# A nanobody against a cyclin-like protein from Cantharellus anzutake

A tryptophan, with its broad indole ring, sits on a helix of this cyclin-like protein from *Cantharellus anzutake*, in a site that also includes acidic side chains and a proline-rich loop. The binder was a 125-residue nanobody. Nothing was tested at the bench: all structures and effects on binding are model predictions.

Target sequence: MPANYPVRNLPSSLMPQDCHNIRLLRLVSLPVTYEMISYIAWISESIVCDGDYSLPTPEPPGSPEIPDLEDFITHVCTRSNVYTATLLCVVIYLNRLRARMPTLASAAPGTPHRLFIASLIVAAKYLNDCAPKNIHWMFCANNLFDLREINLMEKQMLFLLDFKLSFTEREALMDWAPLL

Starting nanobody: QVQLVESGGGVVQPGRSLRLSCAASGSIRHIRRTGWYRQAPGKQRELVASIDFPGIEKNYADSVKGRFTISRDNSKNTMYLQMNSLKPEDTAVYYCYAVSARLTRYNTREVTEYWGQGTQVTVSS

Co-folded model of the target and the binder:
């Protein structure tokens, strides 16, 4: 499905029913932008890191290589051909986590990548009857996580969101404000 | 790797306005904070204003609050400082700065700072 299908073809849960805010409707209709990707990266970083400065940590021997977060998000969006509406839903889910959780300063390597891919899978399945299967997402993520890990991360994300996947126009206005 | 070019400085009378611009080019993908410092002759460089990447958090020095406004246009990779109600005390060389912050695999930030060459603002009475 081309990324430019009209927003009205998306599940109504992406946008509140009867949303009349033209700026939100216009934003959802844009192609995926670099600003959207960078904002999602910033939110994901903010969940695991609360400062601007820290000393570099030496890599443990044999540790798997973790790609740059913005590059990872860009790669996944490109390979999955994700709808802008789905990606903007990720903004809302990650902001909910950021607001509700203390900083995960000792989180495992790759946690921001896990949060992104898990929230994207949840958003895609919630918003689209034809959402890709988890093996597809594994390939879009260049096999950074195996299928078992992907399935677990999806479950964990649902629990973290209290299974509340819908959002209001007010939430969208607040959370998408840097993009408007 | 990141180049910052300031423009908009000049000589103005007290009470007038100027708008400074700072255009960023090069490896700009990881810029997370930008802002302005100023240095008057014989004084230490001081922070004037800063803005985070999303534009949510803005900080101002007490001496400029209510008179100066920082903003950013991400589509042009340009930051602005609107300076209203200028006073002779605002006379200084104004430097654009940017902080690049790349998240490591261990969720720490590696930080690099970049500075422009400066633009002179003179408020003469």
């Amino acid at each position: 499905m081309p990324a430019n299908y009209p927003v009205r073809n998306l599940p109504s849960s992406l946008m509140p029913q009867d949303c009349h805010n033209i700026r939100l409707l216009r934003l959802v209709s844009l192609p995926v932008t670099y600003e959207m990707i960078s904002y999602i990266a910033w939110i994901s970083e903010s969940i695991v890191c609360d400062g601007d400065y820290s000393l570099p940590t030496p890599e443990p021997p044999g540790s798997p290589e973790i790609p740059d977060l913005e590059d990872f998000i860009t790669h996944v969006c490109t390979r999955s051909n994700v709808y802008t509406a789905t990606l903007l839903c990720v903004v809302i889910y990650l902001n909910r986590l950021r607001a509700r959780m203390p900083t995960l300063a000792s989180a495992a390597p790759g946690t921001p990548h896990r949060l992104f891919i898990a929230s994207l899978i949840v958003a895609a399945k919630y918003l689209n009857d034809c959402a890709p299967k988890n093996i597809h997402w594994m390939f879009c993520a260049n096999n950074l996580f195996d299928l078992r890990e992907i399935n677990l991360m999806e479950k964990q994300m649902l629990f973290l969101l209290d299974f509340k996947l819908s959002f209001t126009e007010r939430e969208a206005l607040m959370d998408w404000a840097p993009l408007l | 790797q990141v180049q910052l070019v300031e423009s908009g400085g000049g000589v103005v009378q007290p009470g007038r306005s100027l708008r400074l611009s700072c255009a960023a080019s090069g490896s700009i993908r990881h810029i997370r904070r930008t802002g302005w410092y100023r240095q008057a002759p014989g004084k230490q460089r001081e922070l004037v204003a800063s803005i985070d990447f999303p534009g949510i958090e803005k900080n101002y020095a007490d001496s400029v609050k209510g008179r100066f406004t920082i903003s950013r246009d991400n589509s042009k990779n340009t930051m602005y400082l609107q300076m209203n109600s200028l006073k002779p005390e605002d006379t200084a060389v104004y430097y654009c700065y940017a902080v690049s912050a790349r998240l490591t695999r261990y969720n720490t930030r590696e930080v690099t700072e970049y500075w422009g060459q400066g633009t002179q603002v003179t408020v003469s009475s």

Residues are numbered sequentially along each chain. At the start, the binder's CDR1 faced the target's Glu45, Asp68, Glu70 and Asp71, CDR2 covered the target's Trp42, and CDR3 ran along the proline-rich loop. Each variant was made from the best design so far and compared with it.

## 1. R32H

The binder's Arg32, in CDR1, formed salt bridges with the target's Glu45 and Glu70. Histidine in its place weakened predicted binding. The variant could not be placed reliably, but a shorter, mostly neutral side chain would probably serve those carboxylates poorly.

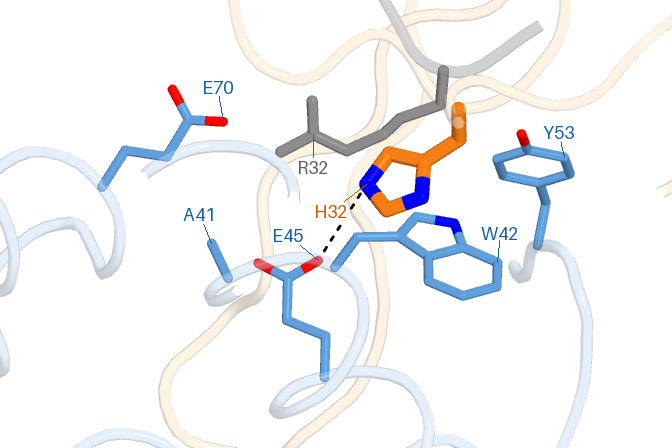
R32H near the target's Glu45 and Glu70, with the old side chain gray, the new one orange and target residues blue. Only one of the repeated predictions is pictured each time, with dashes for its possible hydrogen bonds; the text follows the consensus of the predictions, so the two can differ.

## 2. Y106L + R109Q + V111F

In CDR3, Tyr106 lay against the target's Pro60, Arg109 against its Cys49 and Ser54, and Val111 against its Tyr53. The predicted effect of replacing all three was strongly negative. No dependable structure emerged, and no single substitution can be blamed.

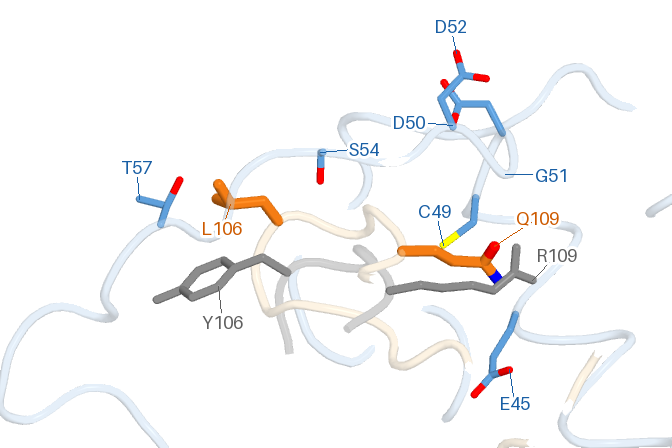
R109Q and Y106L with the target's Cys49, Asp50, Ser54 and Thr57.

## 3. R105Y

The binder's Arg105, in CDR3, paired with the target's Glu59, touched Ser63 and Ile66, and hydrogen-bonded to the Pro64 backbone. With tyrosine, predicted binding was stronger, and the substitution was kept. The ring rested on the target's Ile66 and Pro109, suggesting that nonpolar packing was worth more here than the salt bridge.

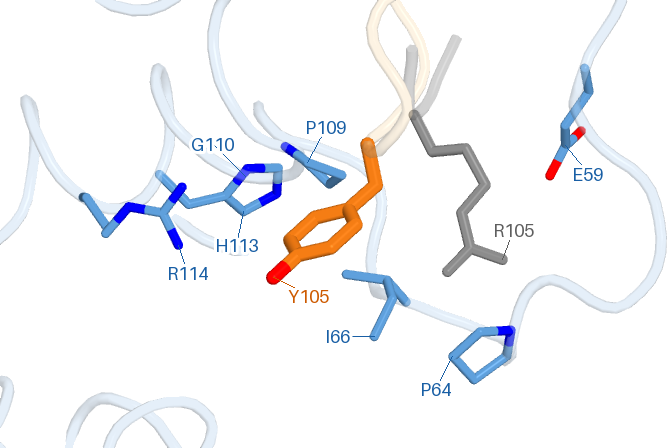
R105Y among the target's Glu59, Pro64, Ile66 and Pro109.

## 4. R32E + F53T + R109Q

The binder's Arg32 paired with the target's Glu45 and Glu70, its Phe53 covered the target's Ser38 and Tyr39, and its Arg109 met the target's Cys49, Asp50 and Tyr53. Predicted binding became much weaker, and the binding mode was uncertain. Placing glutamate among carboxylates may have caused repulsion, though this was not isolated.

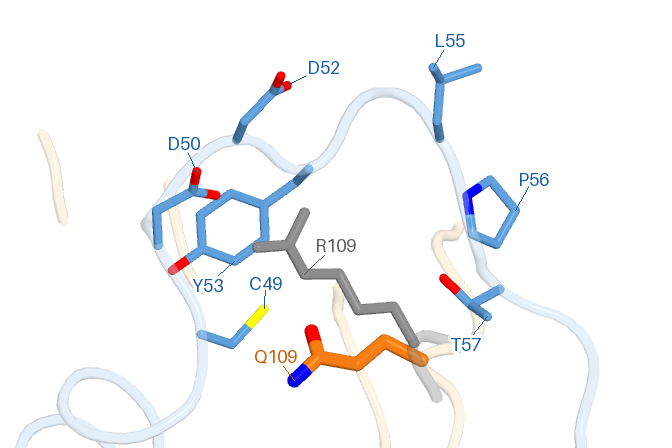
R109Q, laid onto the earlier design's pose, near the target's Cys49, Asp50 and Tyr53.

## 5. I56V + L103F + Y105T

The binder's Ile56 touched the target's Pro178, while Leu103 sat among the target's Glu45, Val48, Cys49 and Pro112, and Tyr105 on its Ile66 and Pro109. Together the substitutions had a large negative predicted effect. Without a trustworthy structure, crowding at 103 and lost packing at 56 or 105 were all possible causes.

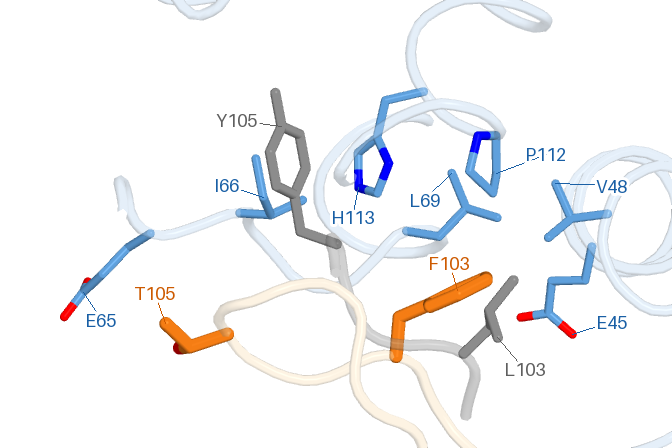
L103F and Y105T with the target's Glu45, Val48, Ile66 and Pro112.

## 6. T108L

Thr108 of CDR3 touched the target's Thr57. Leucine left predicted binding essentially unchanged and was not adopted. It also reached the target's Pro60, but the binder's Leu103 and Tyr106 lost contact with the target's Val48 and Glu59, respectively, perhaps cancelling the gain.

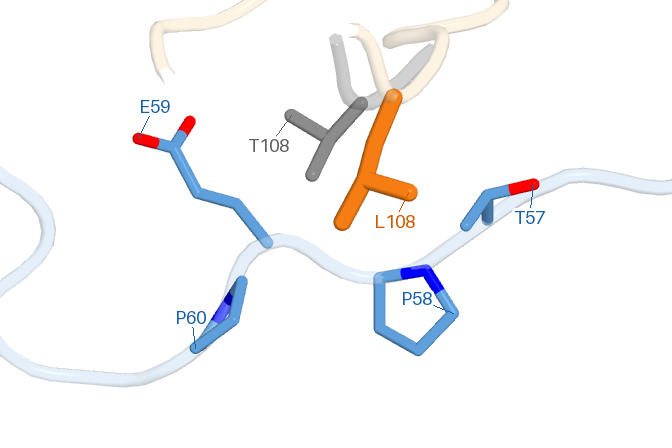
T108L beside the target's Thr57 and Pro60.

## 7. H30R

His30 of CDR1 hydrogen-bonded to the target's Asp68 and lay against Glu70. The predicted effect of arginine was positive, and it was carried forward. Arg30 formed a salt bridge with the target's Asp68, although the binder's Arg32 lost its own with Glu70. A full positive charge probably suited this acidic patch better.

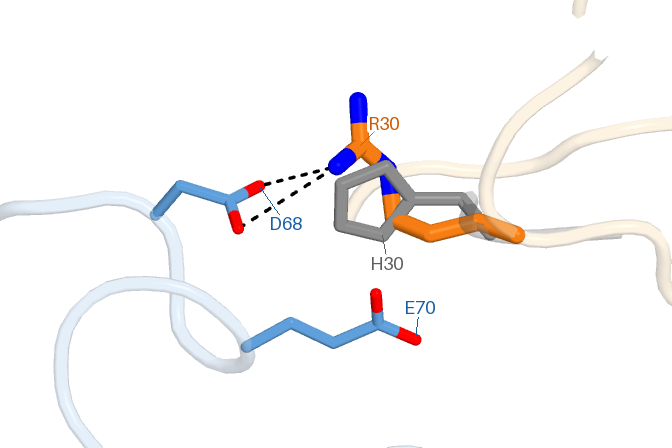
H30R facing the target's Asp68 and Glu70.

## 8. A101S + L103V + E110V

Within CDR3, Ala101 touched the target's Tyr53, Leu103 sat between its Glu45, Val48, Cys49 and Pro112, and Glu110 had no lasting partner. Predicted binding strengthened, and all three substitutions were retained.

Ser101 stayed on the target's Tyr53. Val103 gave up the target's Pro112 but hydrogen-bonded through its backbone to Glu45, and Val110 settled on the target's Pro58 and Glu59. New backbone-to-backbone hydrogen bonds joined the binder's Tyr105 and Val111 to the target's Gly110 and Thr57, respectively. Shedding a negative charge and seating the loop more closely may both have helped, but the credit cannot be divided.

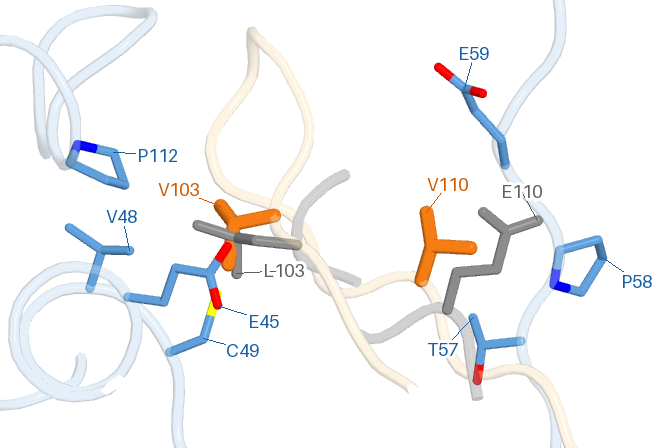
L103V and E110V with the target's Glu45, Val48, Pro58 and Glu59.

## 9. R30H + R33W + T108Q

The binder's Arg30 paired with the target's Asp68, Arg33 leaned on the target's Tyr53, and Thr108 only grazed its Cys49 and Pro60. The predicted effect was sharply negative, with no reliable placement. Undoing H30R probably contributed, but the roles of the other substitutions were unresolved.

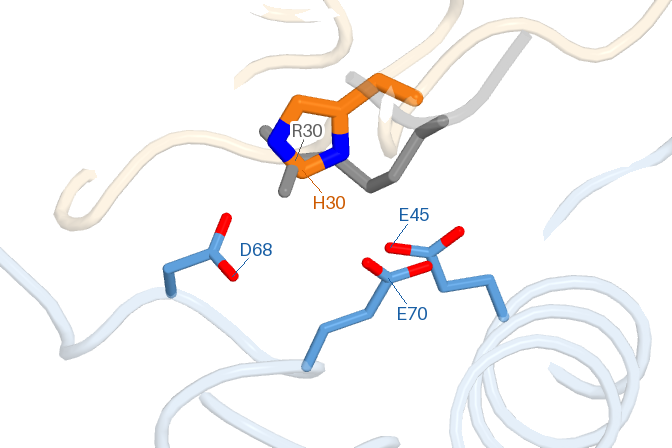
R30H, laid onto the earlier design's pose, near the target's Asp68 and Glu70.

## 10. V103H

The binder's Val103 nestled against the target's Glu45, Val48 and Cys49. Histidine alone made predicted binding far weaker. The model found no convincing arrangement; a polar ring plausibly fitted badly in a niche that had accepted leucine and valine.

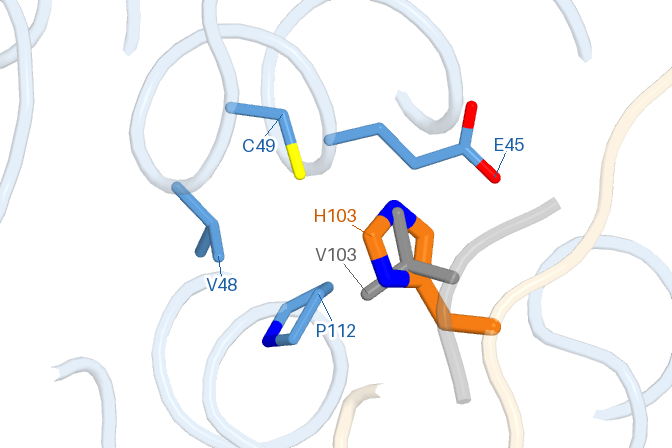
V103H among the target's Glu45, Val48, Cys49 and Pro112.

## 11. R30N + I56F + Y105K

The binder's Arg30 paired with the target's Asp68, Ile56 touched the target's Pro178, and Tyr105 covered its Pro64, Ile66 and Pro109. This variant had much weaker predicted binding.

Asn30 contacted the target's Glu70 instead of Asp68, and Phe56 shifted to the target's Glu35. Lys105 kept the packing partners but lacked the backbone bond to the target's Gly110. The binder's Arg29 also lost salt bridges with the target's Asp68 and Glu70, so a loosened CDR1 may explain part of the decline.

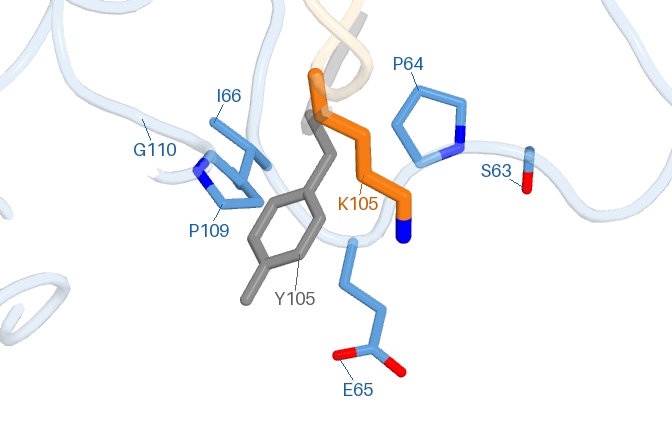
Y105K beside the target's Pro64, Ile66, Pro109 and Gly110.

## 12. R32L

The binder's Arg32 now lay against the target's Trp42 and Tyr53 while pairing with Glu45. For leucine, the predicted effect was negative. Only the contact with the target's Tyr53 survived at this position, suggesting that a hydrocarbon side chain could not replace arginine's reach and charge.

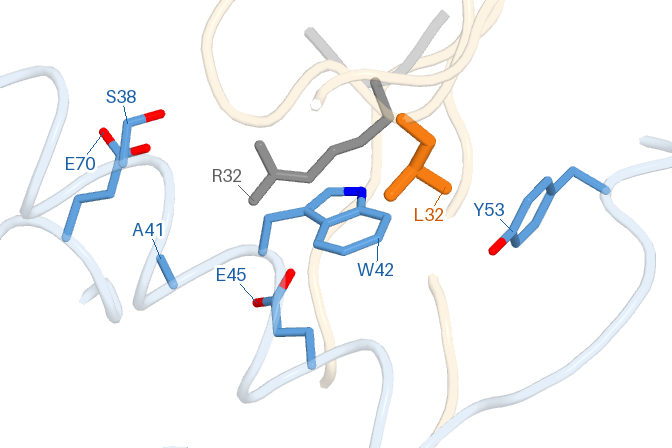
R32L with the target's Trp42, Glu45 and Tyr53.

## 13. R29S + R30H + R33L

In CDR1, Arg29 formed salt bridges with the target's Asp68, Glu70 and Asp71, Arg30 paired with Asp68, and Arg33 touched the target's Tyr53. Predicted binding was far weaker without these arginines. Ser29 merely brushed the target's Tyr34 and Glu70, His30 hydrogen-bonded to its Asp68, and Leu33 stayed on its Tyr53. The collective loss of positive charge was the likely cause.

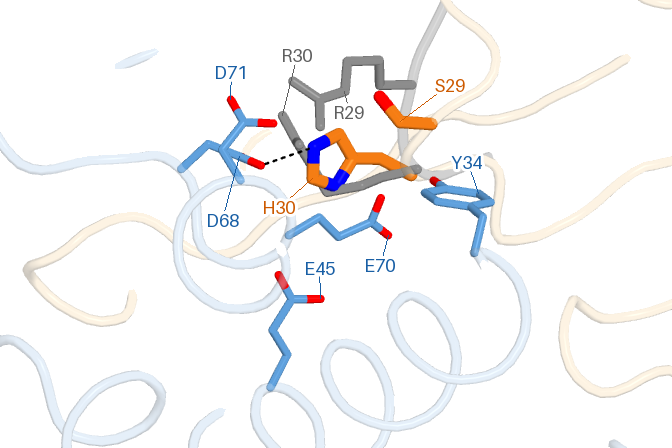
R30H and R29S near the target's Asp68, Glu70 and Asp71.

## 14. R32F

Phenylalanine replaced the binder's Arg32, which contacted the target's Trp42, Glu45 and Tyr53. Predicted binding weakened. The ring met the target's Gly51 and Tyr53, but the salt bridge disappeared, and the binder's Arg33 and Ser101 lost contact with that tyrosine. As with the other replacements here, the missing positive charge probably mattered.

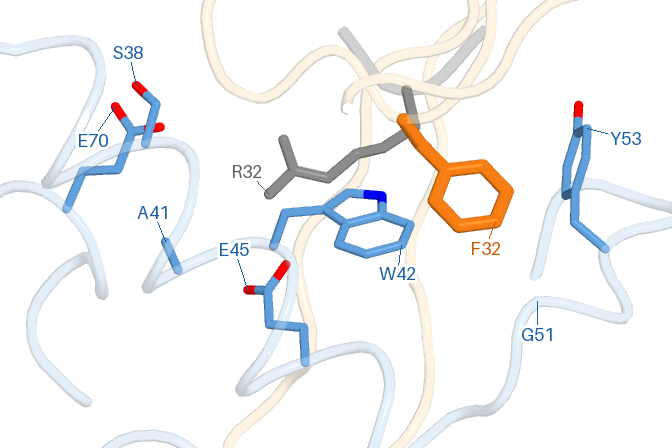
R32F among the target's Trp42, Glu45, Gly51 and Tyr53.

## 15. Y105T

The binder's Tyr105 spanned the target's Pro64, Ile66 and Pro109, with a backbone bond to Gly110. Threonine had a negative predicted effect. It retained only the target's Ile66, and other CDR3 contacts loosened, although the binder's Arg32 gained bonds to the target's Ser38 and Glu70. Threonine was apparently too small to cover the patch.

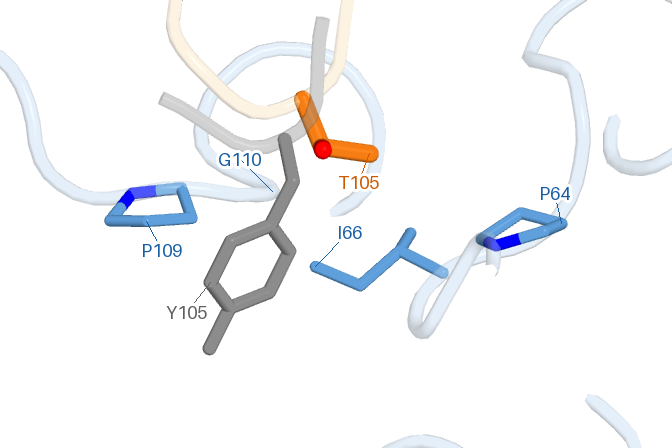
Y105T with the target's Pro64, Ile66, Pro109 and Gly110.

## 16. V111I

The binder's Val111 fitted against the target's Tyr53, Leu55, Pro56 and Thr57, pairing backbones with the last. Isoleucine gave weaker predicted binding. Contact with the target's Thr57 vanished, and the binder's Val110 left the target's Pro58. One extra carbon may have pushed the two loops apart.

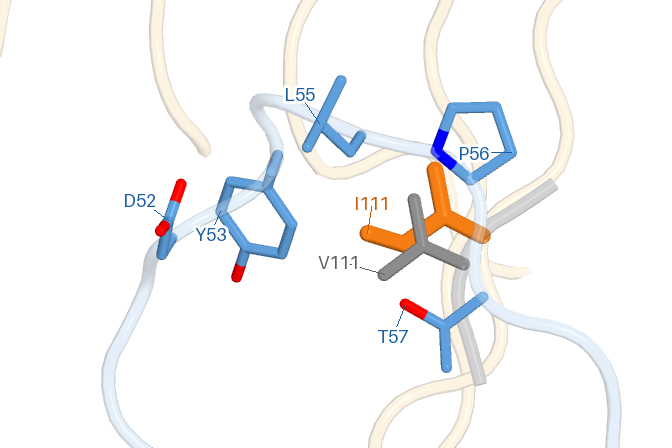
V111I beside the target's Tyr53, Leu55, Pro56 and Thr57.

## 17. N107G

Asn107 of CDR3 touched the target's Val48 and hydrogen-bonded to the backbone of its Ala107, Ala108 and Thr111. With glycine, the predicted effect was strongly negative. Gly107 scarcely reached the target's Cys49, and the binder's Arg109, Val110 and Val111 each lost packing. The asparagine probably anchored this whole stretch, which glycine would also make more flexible.

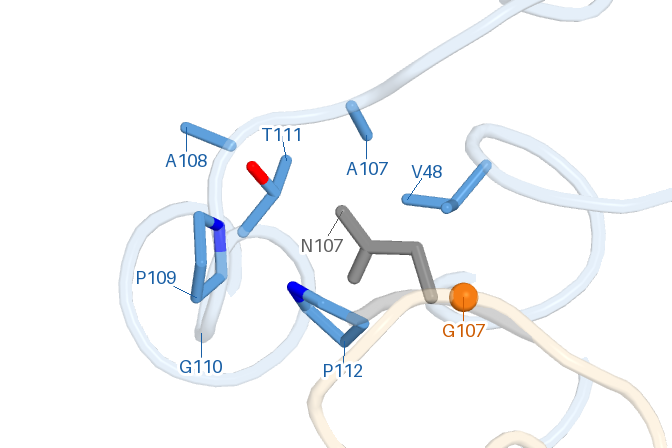
N107G near the target's Val48, Ala107, Ala108 and Thr111.

## The resulting design

The best design overall was variant 8, carrying H30R + A101S + L103V + R105Y + E110V. Its interface was modelled with confidence, and its predicted binding was much stronger than that of the starting nanobody.

Final nanobody: QVQLVESGGGVVQPGRSLRLSCAASGSIRRIRRTGWYRQAPGKQRELVASIDFPGIEKNYADSVKGRFTISRDNSKNTMYLQMNSLKPEDTAVYYCYAVSSRVTYYNTRVVTEYWGQGTQVTVSS

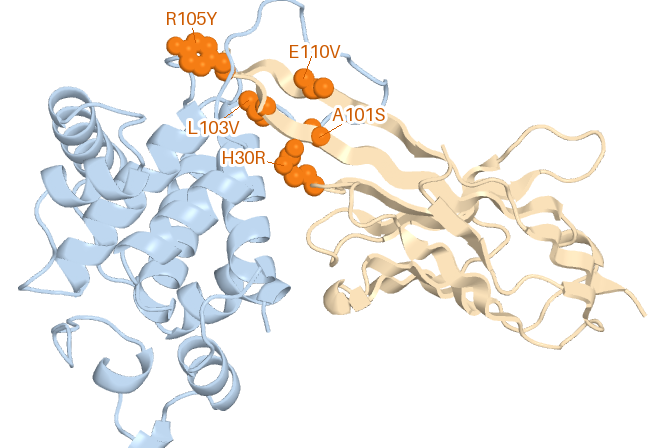
The final complex, with the target pale blue, the binder pale orange and side chains that differ from the start as orange spheres.

## What this target wants from a binder

The predictions favored a positively charged CDR1: arginine at 30 for the target's Asp68, at 32 for its Glu45 and, though never changed alone, at 29 for its Asp68, Glu70 and Asp71. In CDR2, Phe53, Pro54 and Ile56 supplied nonpolar cover around the target's Trp42 and Pro178, but their individual importance was not established.

In CDR3, the predictions favored tyrosine at 105 over the target's Pro64, Ile66 and Pro109, asparagine at 107 to bond with the target backbone, and valine at 111 against the target's Tyr53 to Thr57. Ser101, Val103 and Val110 were favored as a set, while position 108 tolerated leucine. The predictions argued against stripping charge from CDR1, placing a ring at 103, shrinking 105 or 107, and enlarging 111.